A cysteine, the second of two side by side in a loop, sits at the heart of this site on the cytochrome c oxidase copper chaperone of Agaricomycetes. Our binder is an antibody Fv. Structures and binding changes alike are computed predictions, not measurements.

Target: MFASISSWWGGSTPAAPEKPYDPTDPKQNPLNPKGLKPCCACPETKSARDDCFLKANPGEADEKCKELVQKHIACMRGYGFKI

Starting antibody: VH: QVQLQQSGPRLVRPSQTLSLTCAISGDSITTISLPWSWIRQSPSRGLEWLGRTYYVGKWSNDYAVSVKSRITVNPDTSRNQFTLQLNSVTPEDTALYYCARADNPSYYSSSEILDYWGQGTLVTVSS VL: QSALTQPASVSGSPGQSITISCTGTSSDIRYGGDVNWYQQHPDKAPKVLLYETSKRASGVSSRFSGSKSGNTASLTISGLQAEDQADYHCSSYFVFLPHVFGGGTKLTVL

HC and LC mark the antibody's heavy and light chains; residues without a prefix belong to the target. Numbering is sequential along each chain.

At the outset, HC CDR-H1 and CDR-H2 gather around that cysteine, Cys40, while LC CDR-L3 lies against a helix bearing Arg49, Phe53 and Leu54. Each candidate is built on and compared with the parent sequence, the best design so far.

## HC 56 and 107

Q: With methionine in place of HC Val56 and valine in place of HC Tyr107, which way does binding move?

A: Sharply downward, in the prediction. HC Val56 normally rests on Leu36 and Cys40, and the tyrosine on Asp22 and Pro23. The candidate cannot be placed reliably, and neither mutation can be singled out.

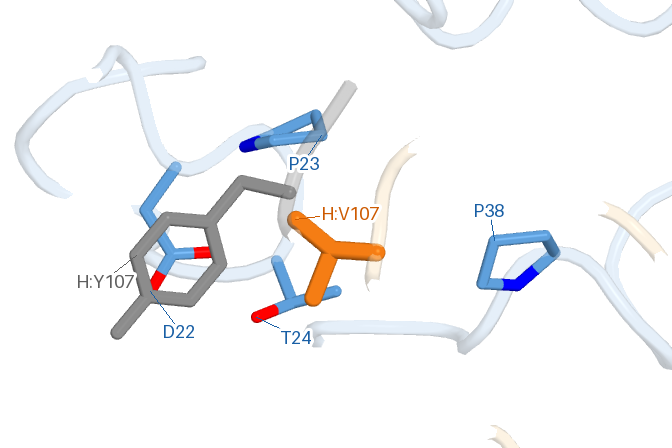
Valine (orange) in place of HC Tyr107 (gray), with target residues including Asp22 and Pro23 in blue. Each close-up shows one of several predicted models, with close polar atoms joined by dashes; the text follows the consensus of the predictions, so the two can differ.

## HC 60

Q: Is tyrosine in place of HC Ser60 positive, negative or null for affinity?

A: Positive, by prediction. This CDR-H2 serine only grazes Pro43, whereas tyrosine lies against Pro43 and Glu44 and hydrogen-bonds to the latter. Its reach apparently outweighs two losses as the antibody shifts: HC Lys58's salt bridge to Glu44 and HC Asn104's contact with Pro38. This becomes the parent sequence.

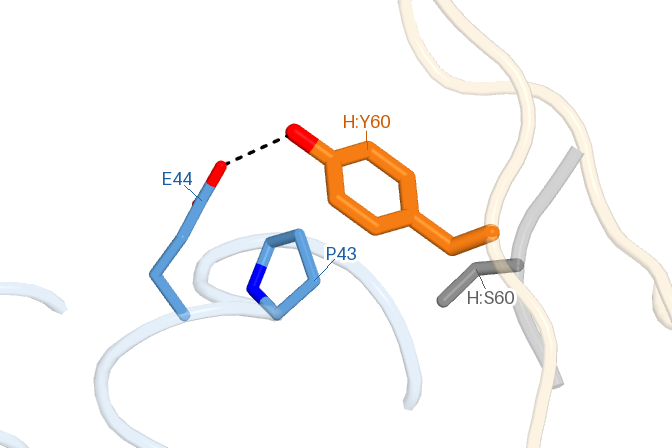
Tyrosine in place of HC Ser60, with Pro43 and Glu44.

## HC 33 and 103

Q: Does the antibody bind better with alanine in place of HC Ser33 and tyrosine in place of HC Asp103?

A: No, it is predicted to bind far worse, with no dependable structure. The parent sequence holds Lys37 by its backbone, through the serine, and by its charge, through the aspartate. Removing both polar groups plausibly releases it.

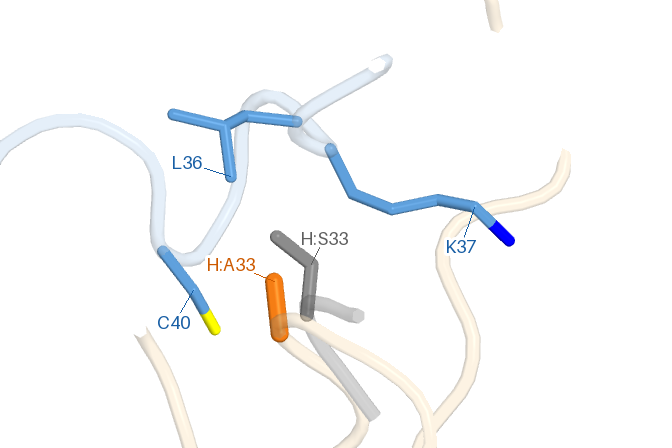
Alanine in place of HC Ser33, with Leu36, Lys37 and Cys40.

## HC 32 and 112

Q: Serine in place of HC Ile32, isoleucine in place of HC Glu112: stronger or weaker?

A: Much weaker, as modelled. The new isoleucine settles against Cys39, which glutamate hardly reaches, but HC positions 32 and 33 both lose Leu36. That lost nonpolar packing may be the cost, though the mutations are not separated.

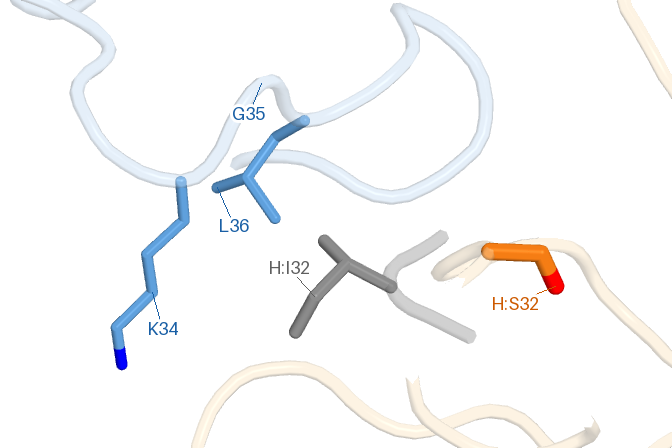
Serine in place of HC Ile32, with Lys34, Gly35 and Leu36.

## HC 33 and 54

Q: Where does binding go with phenylalanine in place of both HC Ser33 and HC Tyr54?

A: Predicted binding falls steeply, and no trustworthy complex emerges. Both original residues touch Cys40. One mutation adds bulk and each removes a hydroxyl, so this candidate alone cannot assign blame.

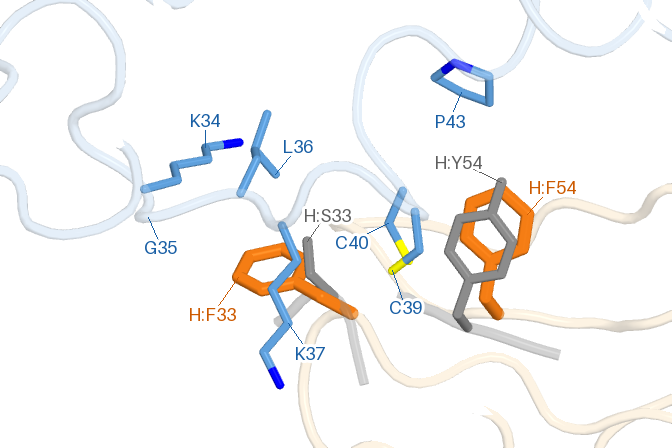
Phenylalanine in place of HC Ser33 and HC Tyr54, with Leu36, Lys37 and Cys40.

## HC 33 and 60

Q: How would you rate tryptophan in place of HC Ser33 with glycine in place of HC Tyr60?

A: Strongly negative for expected affinity. Glycine discards the ring that meets Pro43 and Glu44, while tryptophan may crowd the cysteine loop. The arrangement is too uncertain to confirm either effect.

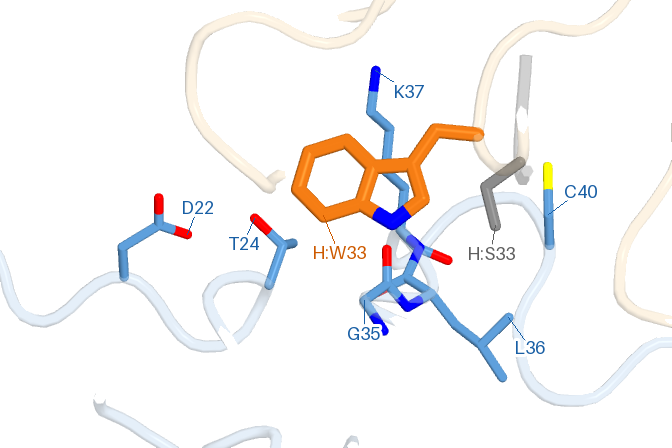
Tryptophan in place of HC Ser33, overlaid on the parent pose, with Leu36, Lys37 and Cys40.

## Tryptophan at HC 33

Q: Is binding better with only tryptophan in place of HC Ser33?

A: No, far worse in the prediction, again without a settled pose. This mutation suffices on its own. Serine nestles against Leu36, Lys37 and Cys40, where a large ring probably cannot fit and preserve the backbone hydrogen bond.

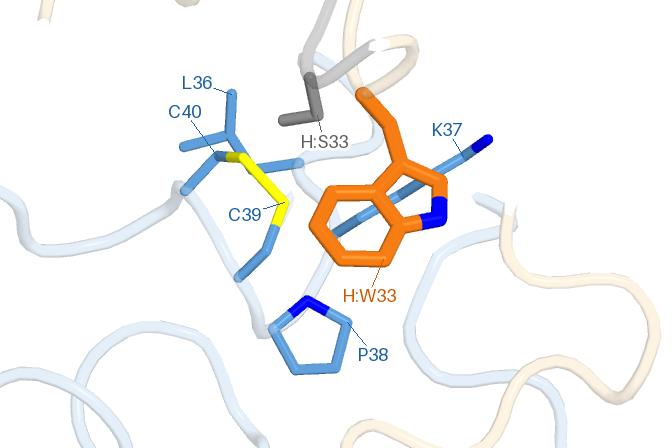
Tryptophan in place of HC Ser33, superimposed on the parent pose, with Leu36 through Cys40.

## Histidine at HC 60

Q: Stronger or weaker with histidine in place of HC Tyr60?

A: Weaker, as computed. Histidine keeps Pro43 but loses both packing and hydrogen bonding with Glu44. A ring alone seems insufficient; tyrosine's length and hydroxyl likely matter.

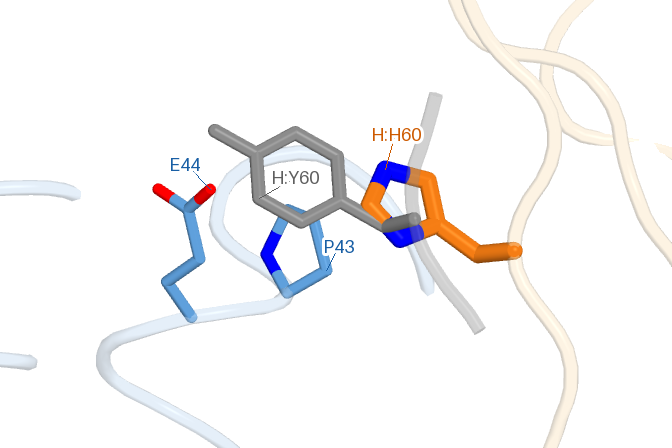
Histidine in place of HC Tyr60, with Pro43 and Glu44.

## HC 33 and 112

Q: Which direction for tryptophan in place of HC Ser33 plus phenylalanine in place of HC Glu112?

A: Far downward for predicted binding, with no reliable placement. The tryptophan already does this alone, so we learn little about an aromatic ring where glutamate skims Cys39.

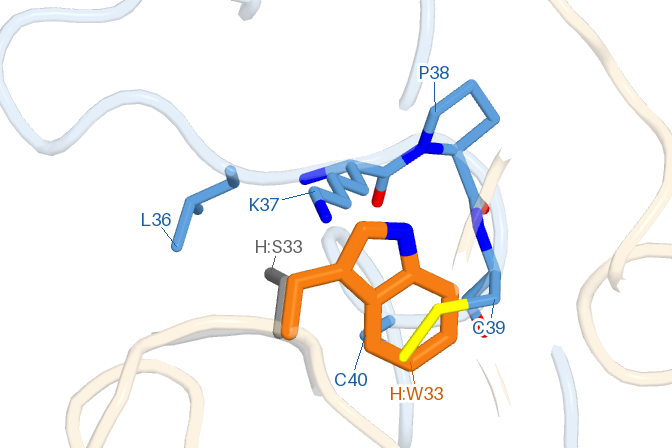
Tryptophan in place of HC Ser33, laid over the parent pose, with Leu36 through Cys40.

## HC 52 and 54

Q: Serine in place of HC Arg52, aspartate in place of HC Tyr54: positive, negative or null?

A: Heavily negative, by prediction. Removing a positive charge near Lys46 sounds helpful, but the candidate also trades a ring against Cys40 for a short acid. Without a credible structure, their contributions stay unresolved.

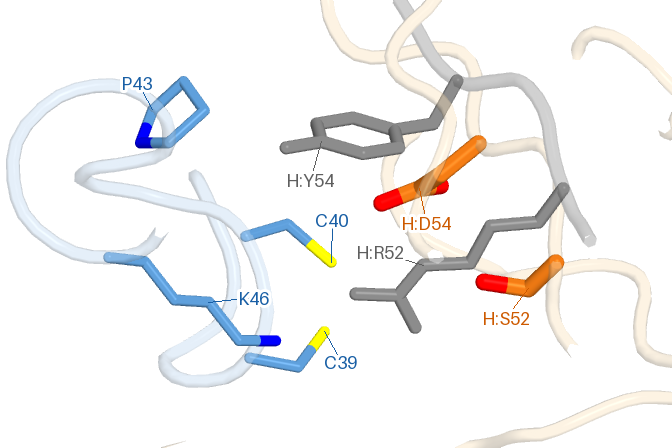
Serine in place of HC Arg52 and aspartate in place of HC Tyr54, with Cys40 and Lys46.

## Phenylalanine at HC 33

Q: Does phenylalanine in place of HC Ser33, by itself, improve binding?

A: No, expected binding is far worse and the pose is uncertain, even with HC Tyr54 intact. As with tryptophan, bulk and the missing hydroxyl beside Lys37 are the likely causes.

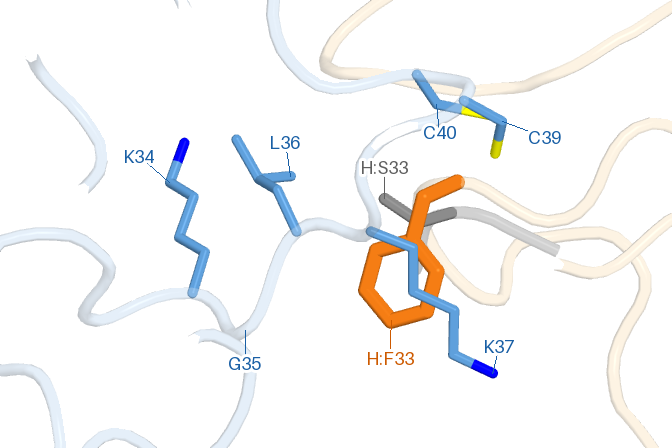
Phenylalanine in place of HC Ser33, with Leu36, Lys37 and Cys40.

## HC 108

Q: Which word fits serine in place of HC Tyr108, stronger or weaker?

A: Neither; predicted binding is about equal. This CDR-H3 position exchanges Pro20 for Ile5 as the pose moves, suggesting its ring is dispensable. The parent sequence stays.

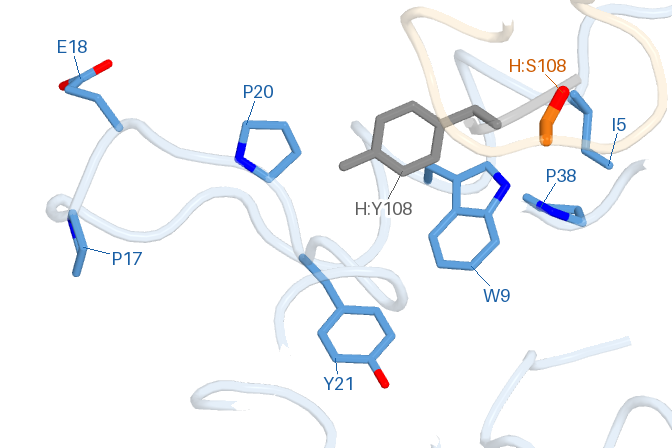
Serine in place of HC Tyr108, with Ile5, Trp9 and Pro20.

## HC 112 and LC 32

Q: Which way with aspartate in place of HC Glu112 and isoleucine in place of LC Gly32?

A: Upward: modelled binding improves. In a shifted pose, the shorter acid meets Cys39 more fully, while LC Ile32 finds no consistent partner. Isoleucine at HC 112 also reaches Cys39 in a much poorer candidate, so that contact is an incomplete explanation. Both mutations carry forward.

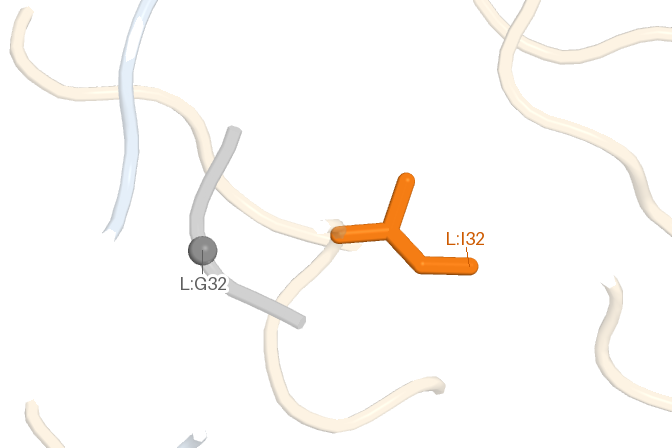
Isoleucine in place of LC Gly32, with the old binder overlaid on the new pose and no target residue near enough to draw.

## LC 30 and 95

Q: How do you rate leucine in place of LC Arg30 with serine in place of LC Val95?

A: Negative for predicted affinity. Leucine gives up arginine's contacts with Met1 and Phe2, including a backbone hydrogen bond. Serine abandons valine's patch of Phe2, Arg49, Asp50 and Phe53, merely brushing Ile5. Either loss could matter.

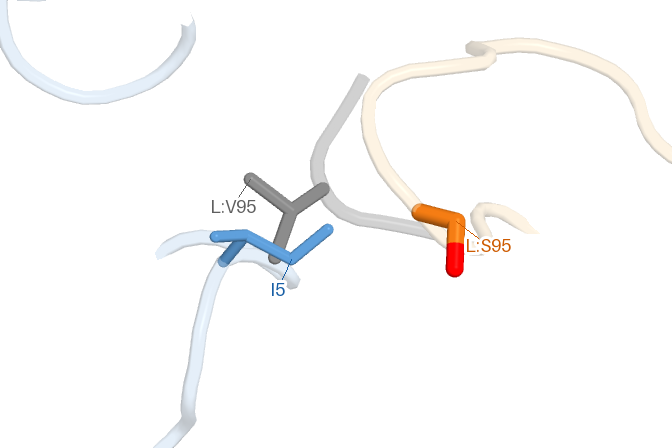
Serine in place of LC Val95, with Ile5 and the old binder overlaid on the new pose.

## HC 107 and LC 96

Q: Is binding better with histidine in place of HC Tyr107 and tryptophan in place of LC Phe96?

A: No, about the same, as computed. Histidine leaves Tyr21 and Pro23 but hydrogen-bonds to Asp22 and Thr24, perhaps an even trade. Tryptophan covers Asp50, Phe53 and Leu54, as phenylalanine does. Neither is kept.

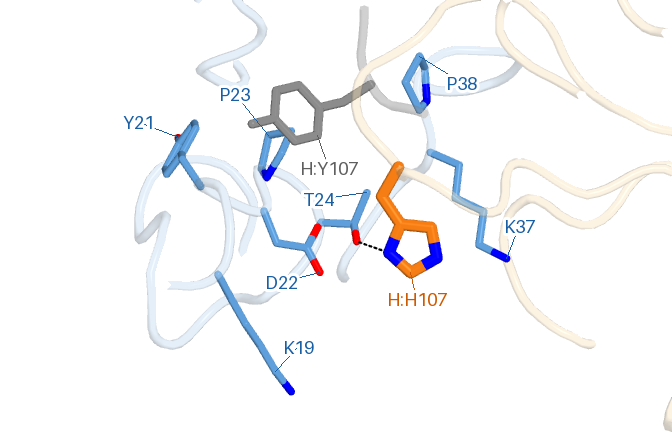
Histidine in place of HC Tyr107, with Tyr21 through Thr24.

## HC 58 and 110

Q: Isoleucine in place of HC Lys58, glutamate in place of HC Ser110: stronger or weaker?

A: Stronger, in the prediction. Where the CDR-H3 serine has no lasting contact, glutamate forms a salt bridge with Arg49 and a hydrogen bond with His72. HC Asn104 also gains Lys37, Pro38 and a hydrogen bond to the Cys39 backbone, while HC 58 loses only a faint touch on Glu44. The acid is the likelier contributor, but is not tested alone. Both join the parent sequence.

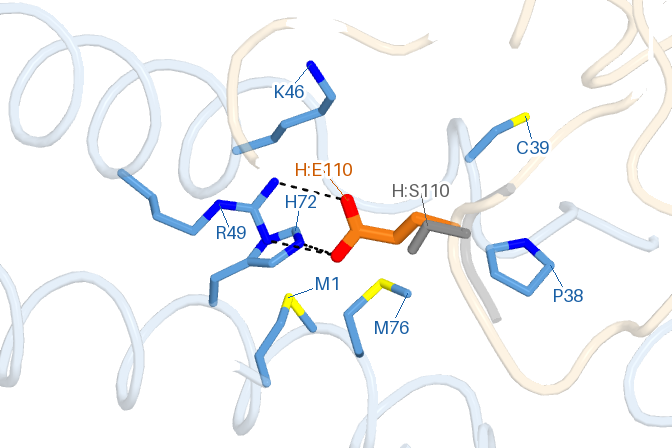
Glutamate in place of HC Ser110, with Lys46, Arg49 and His72.

## HC 33 and LC 95

Q: Where does binding head with phenylalanine in place of HC Ser33 and tryptophan in place of LC Val95?

A: Steeply downward, as modelled. Phenylalanine touches Lys34 and Leu36 but forfeits Cys40 and the Lys37 hydrogen bond; tryptophan loses Asp50. HC Ile32 also leaves Leu36, and HC Asn104 loses its bond to Cys39, consistent with bulk prying the loop away.

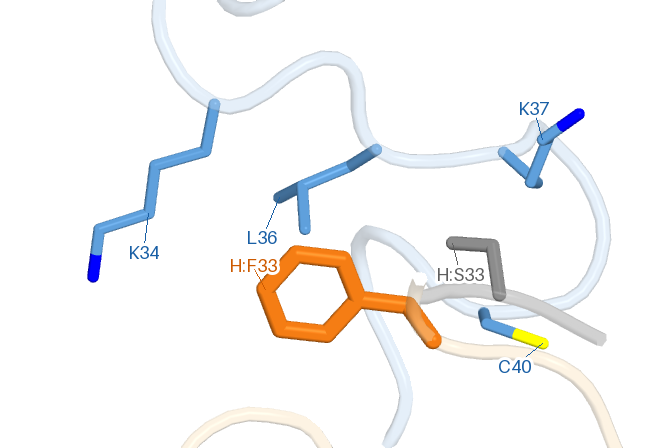
Phenylalanine in place of HC Ser33, with Lys34, Leu36, Lys37 and Cys40.

## LC 28

Q: Is alanine in place of LC Asp28 positive, negative or null?

A: Null, most likely, going by the prediction. This CDR-L1 position loses Pro58, a contact that apparently contributes little. The parent sequence stands.

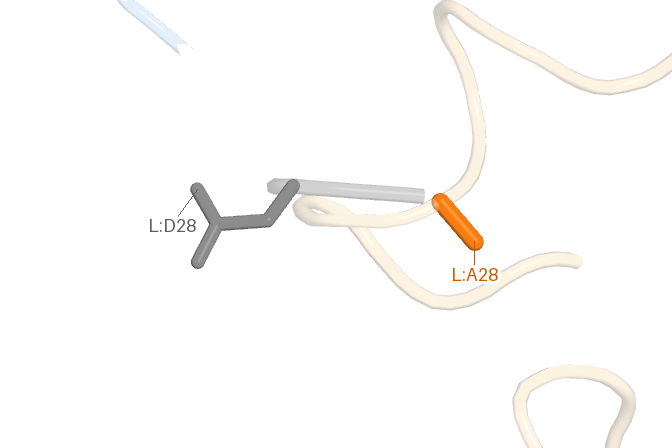
Alanine in place of LC Asp28, with the old binder overlaid on the new pose and no target residue near enough to draw.

## What the predictions favor

The best design carries HC Ile58, HC Tyr60, HC Glu110, HC Asp112 and LC Ile32, and is predicted to bind far better than the start.

Its sequence: VH: QVQLQQSGPRLVRPSQTLSLTCAISGDSITTISLPWSWIRQSPSRGLEWLGRTYYVGIWYNDYAVSVKSRITVNPDTSRNQFTLQLNSVTPEDTALYYCARADNPSYYSESDILDYWGQGTLVTVSS VL: QSALTQPASVSGSPGQSITISCTGTSSDIRYIGDVNWYQQHPDKAPKVLLYETSKRASGVSSRFSGSKSGNTASLTISGLQAEDQADYHCSSYFVFLPHVFGGGTKLTVL

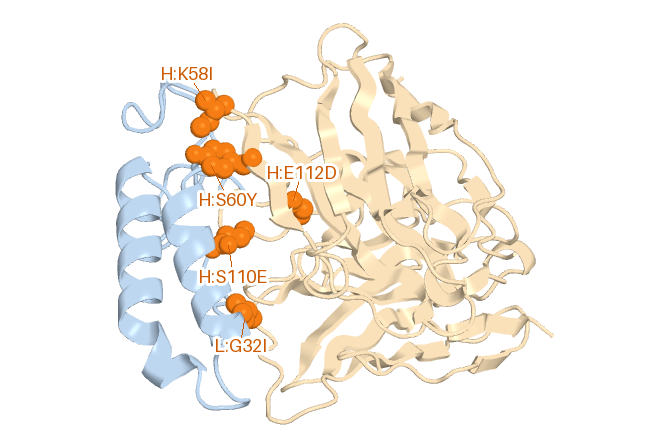
The final complex, with the target pale blue, the antibody pale orange and side chains that differ from the start as orange spheres.

At the cysteine loop, the predictions favor a small hydrogen-bonding serine at HC 33. Around it, HC Ile32, HC Pro35, HC Tyr54 and HC Val56 offer nonpolar surface to Leu36 and the cysteines, while HC Asp103 pairs with Lys37 and HC Asn104 bonds to the Cys39 backbone, though none is tested alone.

Along the helices, they favor tyrosine at HC 60 to span Pro43 and Glu44. Paired mutations also support an acid at HC 110 facing Arg49 and His72, a compact nonpolar residue at LC 95, and either phenylalanine or tryptophan at LC 96. HC 108 and LC 28 look tolerant. The predictions argue against shortening HC Tyr60, against stripping the packing around Leu36 and Cys40, and above all against a large aromatic ring at HC 33.